Design review of a nanobody against a bacterial plasmid stabilization system protein

The site on this bacterial plasmid stabilization system protein posed a mixed chemical problem. Its helices offered valines and a phenylalanine among many acidic side chains, and a neighboring strand added a tryptophan. A binder had to cover the nonpolar surface while leaving nearby charges and backbone groups either paired or in contact with water.

Target sequence: MRIIWSPLAVESVTEIAEYISQDKPSAAEKWVDTIFSKVEQLKSSPALGRIVPEISNDKFRELIYGNYRVIYRIEQSQISILTIRHGKQILPVEEIME

Starting nanobody: QGQLVESGGGLVQPGGSLRLSCADAGSGSSSIFMGWYRQAPGKERELVARITFRGSALYADFVKGRFTISRDNAKSTLYLQMNSLKPEDTAMYYCAKSSVSANEEGERYWGQGTRVTVSA

Predicted structure:
Amino acid sequence: MRIIWSPLAVESVTEIAEYISQDKPSAAEKWVDTIFSKVEQLKSSPALGRIVPEISNDKFRELIYGNYRVIYRIEQSQISILTIRHGKQILPVEEIME
Amino acid sequence: QGQLVESGGGLVQPGGSLRLSCADAGSGSSSIFMGWYRQAPGKERELVARITFRGSALYADFVKGRFTISRDNAKSTLYLQMNSLKPEDTAMYYCAKSSVSANEEGERYWGQGTRVTVSA
């Protein structure tokens, strides 16, 4: 299956990497590489992530890495990376489902 | 895919300066990191400096304030200003980026390198 990054997810990964870089500069590059690696695993294992509890829909799943949630949707021919959020942030369900 | 082309390498005396450039033909607005790496003969490739999209820089300890990384987003170009060069800085210098776009997977891209030689 193909992996498609939404504009919001691209912005999220970029902003989180920037934030981590200001606090622990060497950790930011490792974090990005790990995110890319985990997302790559979805090509062969789309259901690897758990169901997003806020959405109550089994096509919306998440990968967890540290305090970050990688929110994705399983579609017929592709997987869409919808956003990446810190676990303490309120998930904007309506925007994600658009 | 992105194409990275380094330039600005050459032969310089100890204490001299060089400015390396890396043109990014891919014009990736989603470049998360851009950076410079180096590899001396018989050694592993090591980070020299990297910079985020918003300009937050990280330098390797051996740089000790001698190098400055910067980027010009309008020209899609990454720079490394190298001052107070030492013979130990002799290496092949590579540009790299980590990027992702809305319709593609995240990837790391490398240039072919530019040689820096520091000797009397």

Nothing was measured, and all structures and outcomes here were computed predictions. Numbering runs sequentially along each chain and follows no antibody scheme. Each trial was made on the best design so far, called the parent, and compared with it. Residues belong to the binder unless identified as the target's.

Trial 1 combined V100D and S101T in CDR3. V100 had packed against target W5, V10 and F36, while S101 grazed the first two. With these substitutions in the binder, predicted affinity fell. The variant could not be placed confidently on the target. A carboxylate in a nonpolar patch was a plausible cause, although the two changes were not separated.

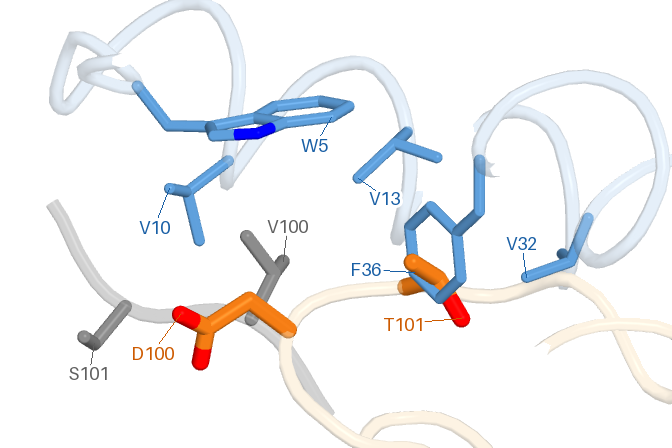
V100D and S101T laid onto the parent's pose near target W5, V10 and F36, with old side chains gray, new ones orange and target residues blue. Here and below, any dashes link polar atoms that lie close in one sampled model; some don't hold up in repeat predictions, and the text doesn't count them.

Trial 2 made R50K in CDR2, where arginine had hydrogen-bonded to target S21 and the backbone of target P25. The prediction was that lysine weakened binding. No reliable pose emerged. Since lysine kept the positive charge, arginine's reach or its broad, flat guanidinium group probably mattered.

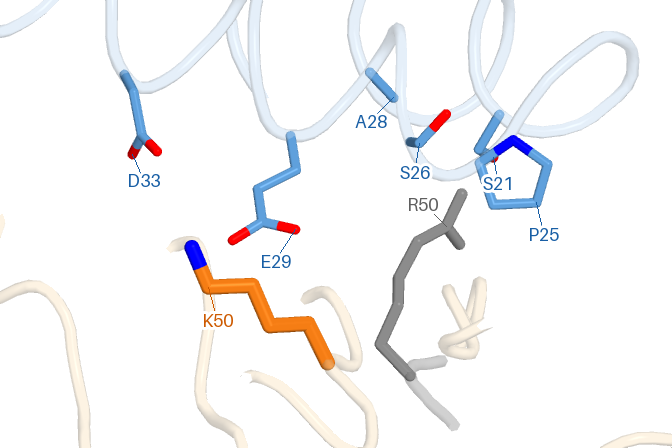
R50K beside target S21, P25, S26 and E29.

Trial 3 introduced E107F at a CDR3 position that had only brushed target F36. Incorporating it reduced the computed affinity. The binding geometry was uncertain, and the glutamate's faint contact did not explain the loss. The loop may have lacked room for a ring.

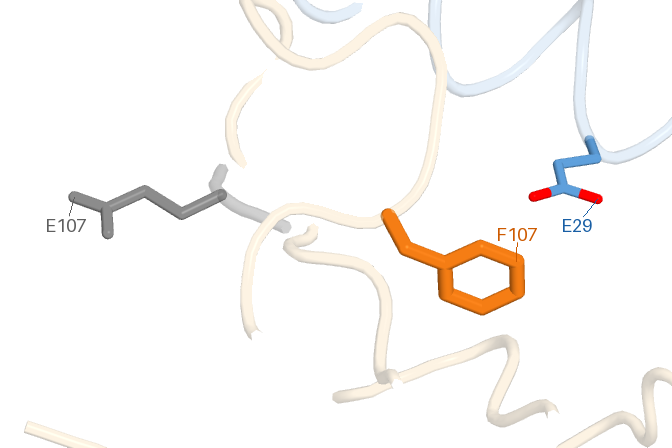
E107F laid onto the parent's pose, with target E29.

Trial 4 tested S99I, also in CDR3, where serine had made marginal contact with target F36. Given this substitution, binding was expected to diminish. The model settled on no trustworthy arrangement. A larger, branched side chain might have disturbed the loop next to V100.

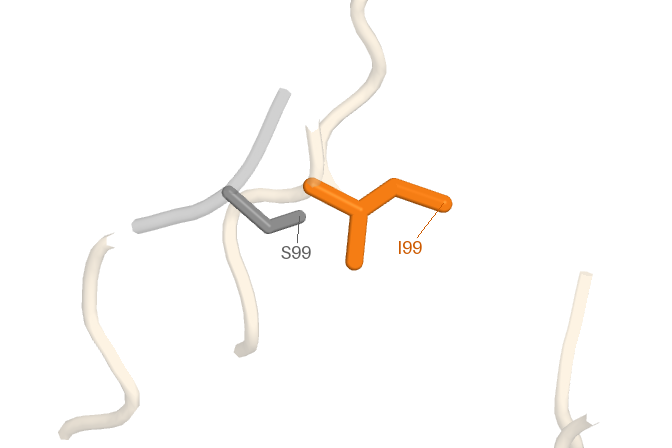
S99I, with no target residue close enough to be drawn.

Trial 5 made T52N in CDR2. Threonine had both hydrogen-bonded to target E18 and rested against it. With asparagine there, modelled affinity dropped. Its contacts could not be assigned with confidence. An amide can also donate a hydrogen bond, but its length and geometry may have suited this carboxylate less than a hydroxyl did.

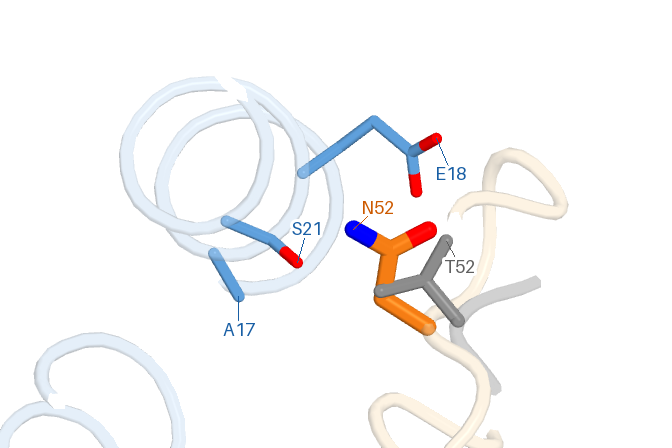
T52N laid onto the parent's pose near target A17, E18 and S21.

Trial 6 paired F33H in CDR1 with T52R. F33 had lain against target A28, E29 and V32, and T52 had engaged target E18. The pair was predicted to weaken binding. No dependable complex resulted. Histidine may have supplied less nonpolar surface, or arginine may have been too long despite its complementary charge.

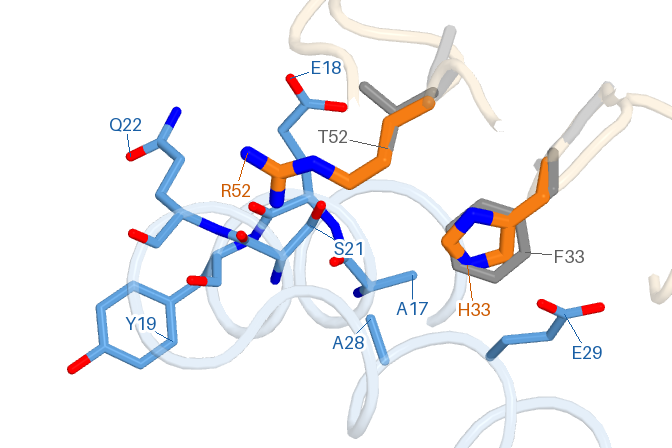
F33H and T52R laid onto the parent's pose near target E18, S21, A28 and E29.

Trial 7 combined R50F with G106W in CDR3. R50 had bonded to target S21 and P25, while G106 had lightly touched target W5 and F36. Incorporating both lowered predicted affinity. The nanobody's placement was left unresolved. Losing arginine's polar interactions or crowding the loop with tryptophan could each have been responsible.

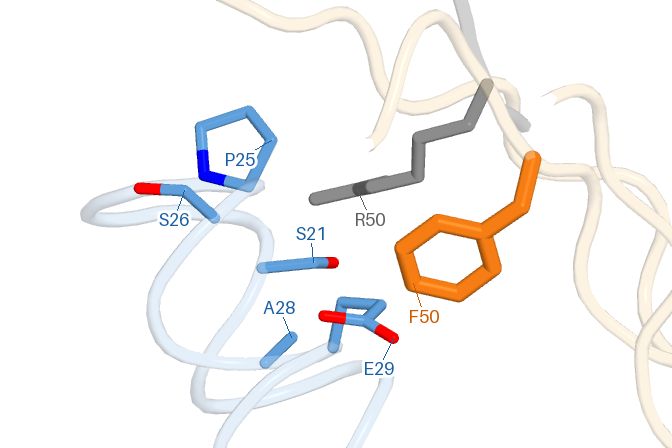
R50F near target S21, P25, S26 and E29.

Trial 8 made F33Y and T52G, changing the ring against target A28, E29 and V32 and the hydroxyl bonded to target E18. Given these changes, the model expected poorer binding. It offered no convincing pose. Glycine had no side chain to make that bond, and tyrosine's hydroxyl may have been awkward to accommodate, but neither effect was isolated.

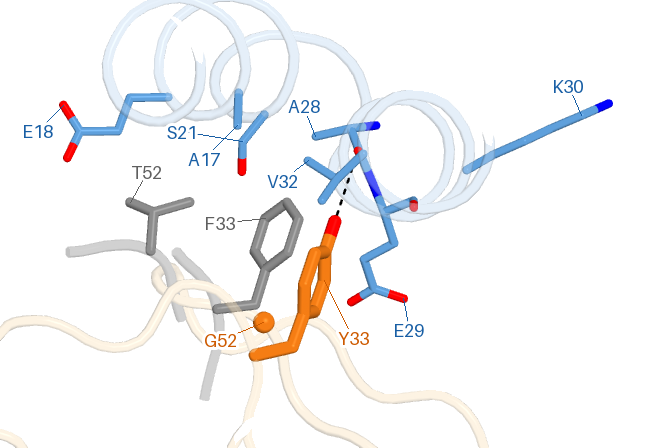
F33Y and T52G with target E18, A28, E29 and V32.

Trial 9 joined I32L in CDR1 to G55Y in CDR2. I32 had nestled against target V13, V32 and F36, whereas G55 had no persistent contact. With both in place, computed affinity declined. The new contacts were indeterminate. Leucine's different branching might have fitted less well, or CDR2 might have needed glycine's backbone freedom.

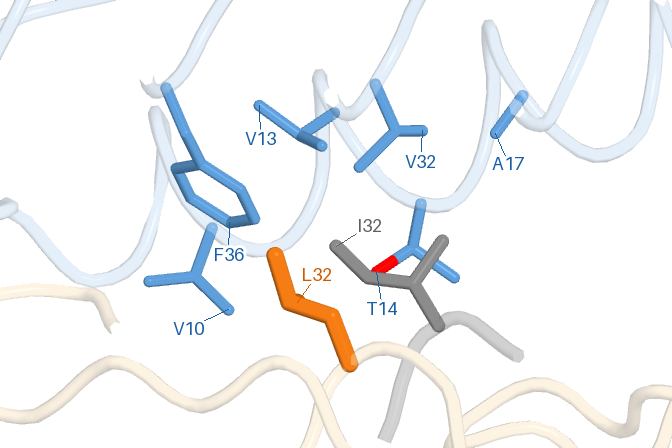
I32L among target V13, T14, V32 and F36.

Trial 10 combined S30I in CDR1 with S99V. S30 had made no lasting contact, and S99 had skimmed target F36. The forecast was weaker binding. Although no pose was reliable, the result resembled trial 4 and was consistent with a branched nonpolar residue being unwelcome at position 99. S30I could also have contributed.

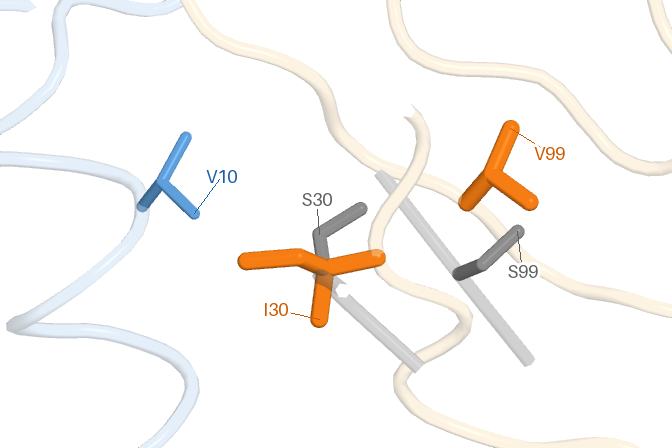
S30I and S99V, with target V10.

Trial 11 paired S56I in CDR2 with V100I. S56 had glanced off target E18 and S21, and V100 had sat against target W5, V10 and F36. Incorporating the two isoleucines reduced expected affinity. The complex was too uncertain to interpret, though added bulk at either position was a possible cause. The starting design remained the parent.

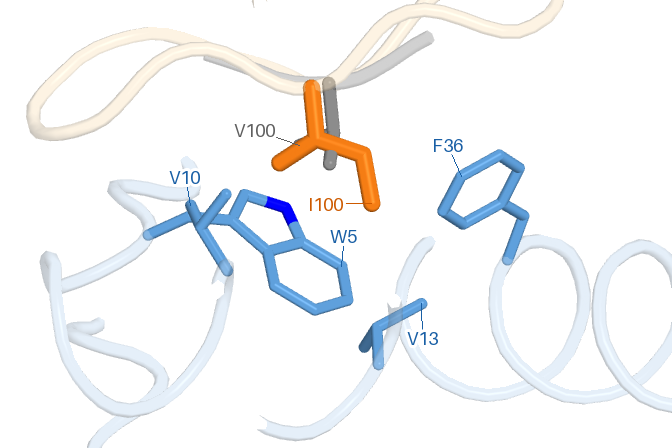
V100I beside target W5, V10, V13 and F36.

Trial 12 made E107G, removing the side chain of a residue in slight contact with target F36. Given glycine, the model expected greatly improved binding. G107 still only brushed that ring, but contacts moved elsewhere. The backbone hydrogen bond with target W5 passed from A102 to N103, while I32 lost its contact with target F36 and R50 its bond to target S21. Glycine probably let CDR3 settle differently against the target strand. Removing a negative charge near an acidic surface may have helped, but could not be the whole explanation, since phenylalanine had removed it too. This variant became the parent.

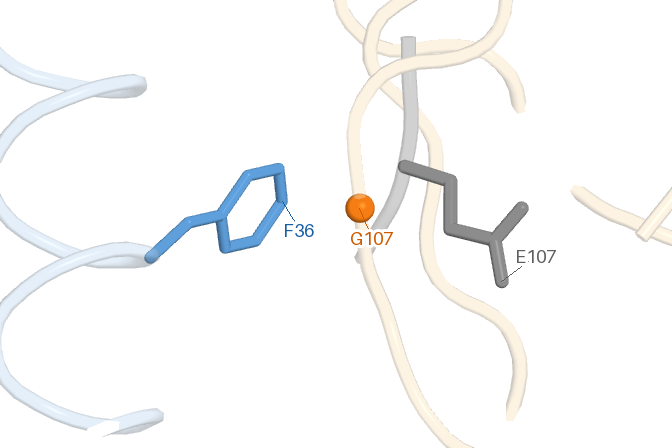
E107G beside target F36.

Trial 13 combined T52S and L58D in CDR2. T52 had hydrogen-bonded to target E18, and L58 had leaned on target P25 and S26. With both in the binder, predicted affinity rose sharply. S52 preserved the bond to target E18, while D58 stayed against target P25 and gained a hydrogen bond to the backbone of target S26. F33 traded contact with target V32 for P25, and R50 lost its bond to the target P25 backbone but packed against P25 and S26. Aspartate is well suited to accepting a bond from an exposed backbone NH near the start of a helix, which may explain the gain, although serine's share was not isolated. Both substitutions were carried forward.

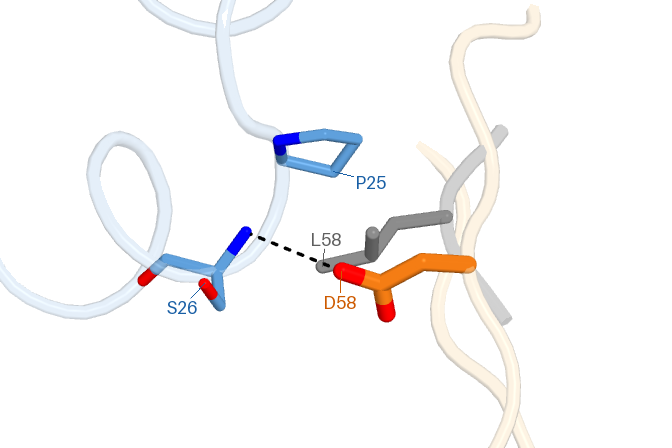
L58D with target P25 and S26.

Trial 14 made S98D in CDR3, where the parent's serine had hydrogen-bonded to target D33. The prediction was much weaker binding. D98 touched target F36 but placed its charge close to target D33, and D58 lost its bond to the target S26 backbone. Replacing a hydrogen-bond donor with a repelling carboxylate was the likely cause. The parent was kept.

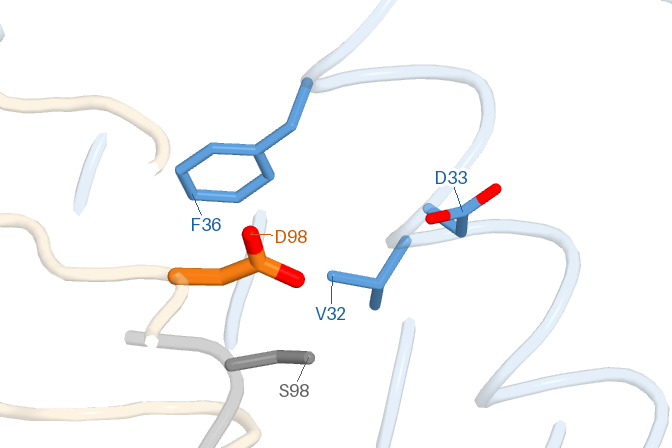
S98D near target V32, D33 and F36.

Trial 15 paired F53L in CDR2 with A102I in CDR3. F53 had bonded through its backbone to target E18, and A102 had rested on target P7. Incorporating them boosted modelled affinity. L53 retained the backbone bond, and I102 reached target V10 as well as P7. Wider nonpolar coverage was a reasonable explanation, though leucine could also have contributed. Both passed into the new parent.

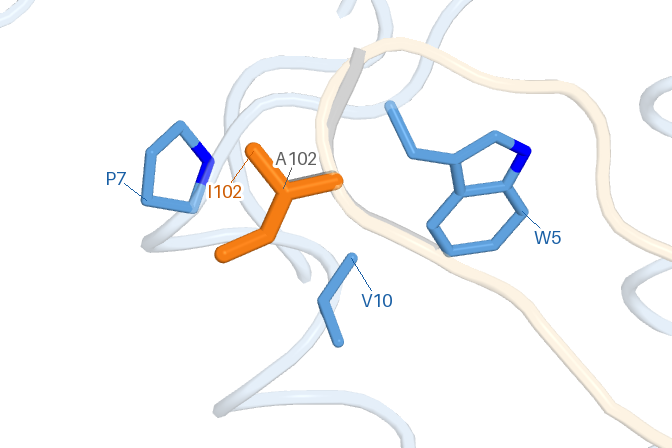
A102I beside target W5, P7 and V10.

Trial 16 made D58I, replacing the aspartate that lay against target P25 and bonded to the backbone of target S26. Given isoleucine, expected binding was greatly diminished. I58 packed against both residues but could not supply the hydrogen bond. R50 lost its packing on the same pair, and F33 shifted from target P25 to A17 and V32. This single substitution supported the inference that aspartate's polar contact helped position this side of the interface. D58 was retained.

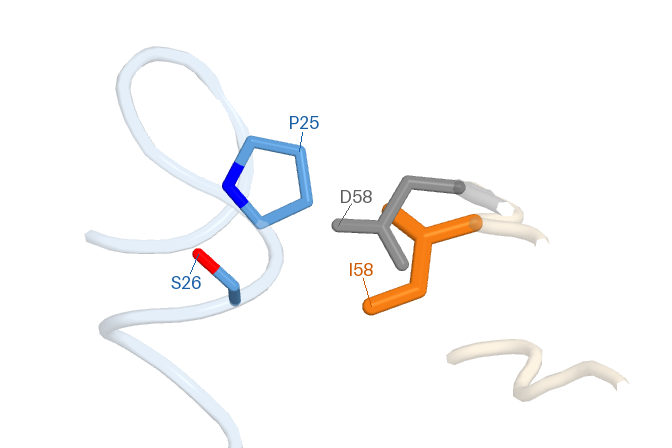
D58I with target P25 and S26.

Trial 17 tested V100I alone, at the valine seated against target W5, V10 and F36. With isoleucine in the binder, predicted affinity fell. I100 touched the same residues and N103 gained contact with target I4, so the contacts did not explain the decline. Together with trials 1 and 11, the result suggested a preference for a nonpolar side chain of valine's size. The substitution was not kept.

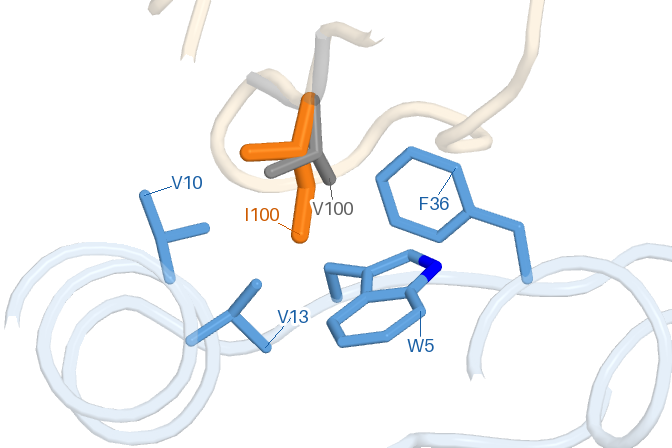
V100I among target W5, V10, V13 and F36.

The best design overall came from trial 15 and carried T52S, F53L, L58D, A102I and E107G. It was predicted to bind far better than the starting nanobody, with a confidently modelled interface.

Final sequence: QGQLVESGGGLVQPGGSLRLSCADAGSGSSSIFMGWYRQAPGKERELVARISLRGSADYADFVKGRFTISRDNAKSTLYLQMNSLKPEDTAMYYCAKSSVSINEEGGRYWGQGTRVTVSA

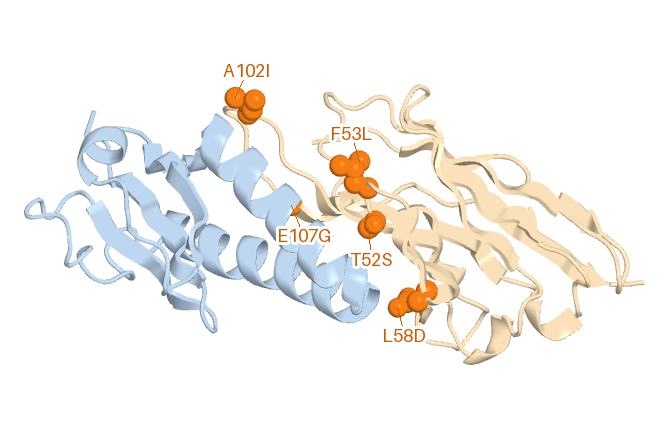
The whole final complex, with the target pale blue, the binder pale orange and side chains that differ from the start as orange spheres.

For this target, the predictions favored closely fitted nonpolar side chains: valine at binder position 100 against target W5, V10 and F36, and isoleucine at 102 against target P7 and V10. In CDR1, I32 covered target V13, T14 and V32, and F33 covered target P25, A28 and E29. Glycine was preferred at 107, in a loop where N103 and E104 made backbone hydrogen bonds with target W5.

Around that packing, the predictions favored short polar groups with specific partners: a hydroxyl at 52 for target E18, serine at 98 for target D33, and aspartate at 58 for the backbone of target S26. Arginines met the acidic surface, with R50 paired to target E29, R54 to target E15, and R108 to target E29 and D33, while E105 paired with target K43. The single substitutions argued against an acid at 98, lysine at 50, asparagine at 52, phenylalanine at 107, and isoleucine at 58, 99 or 100. Added hydrophobic bulk usually accompanied weaker predicted binding, and the favored design combined selective packing with a flexible CDR3 and well-placed hydrogen bonds.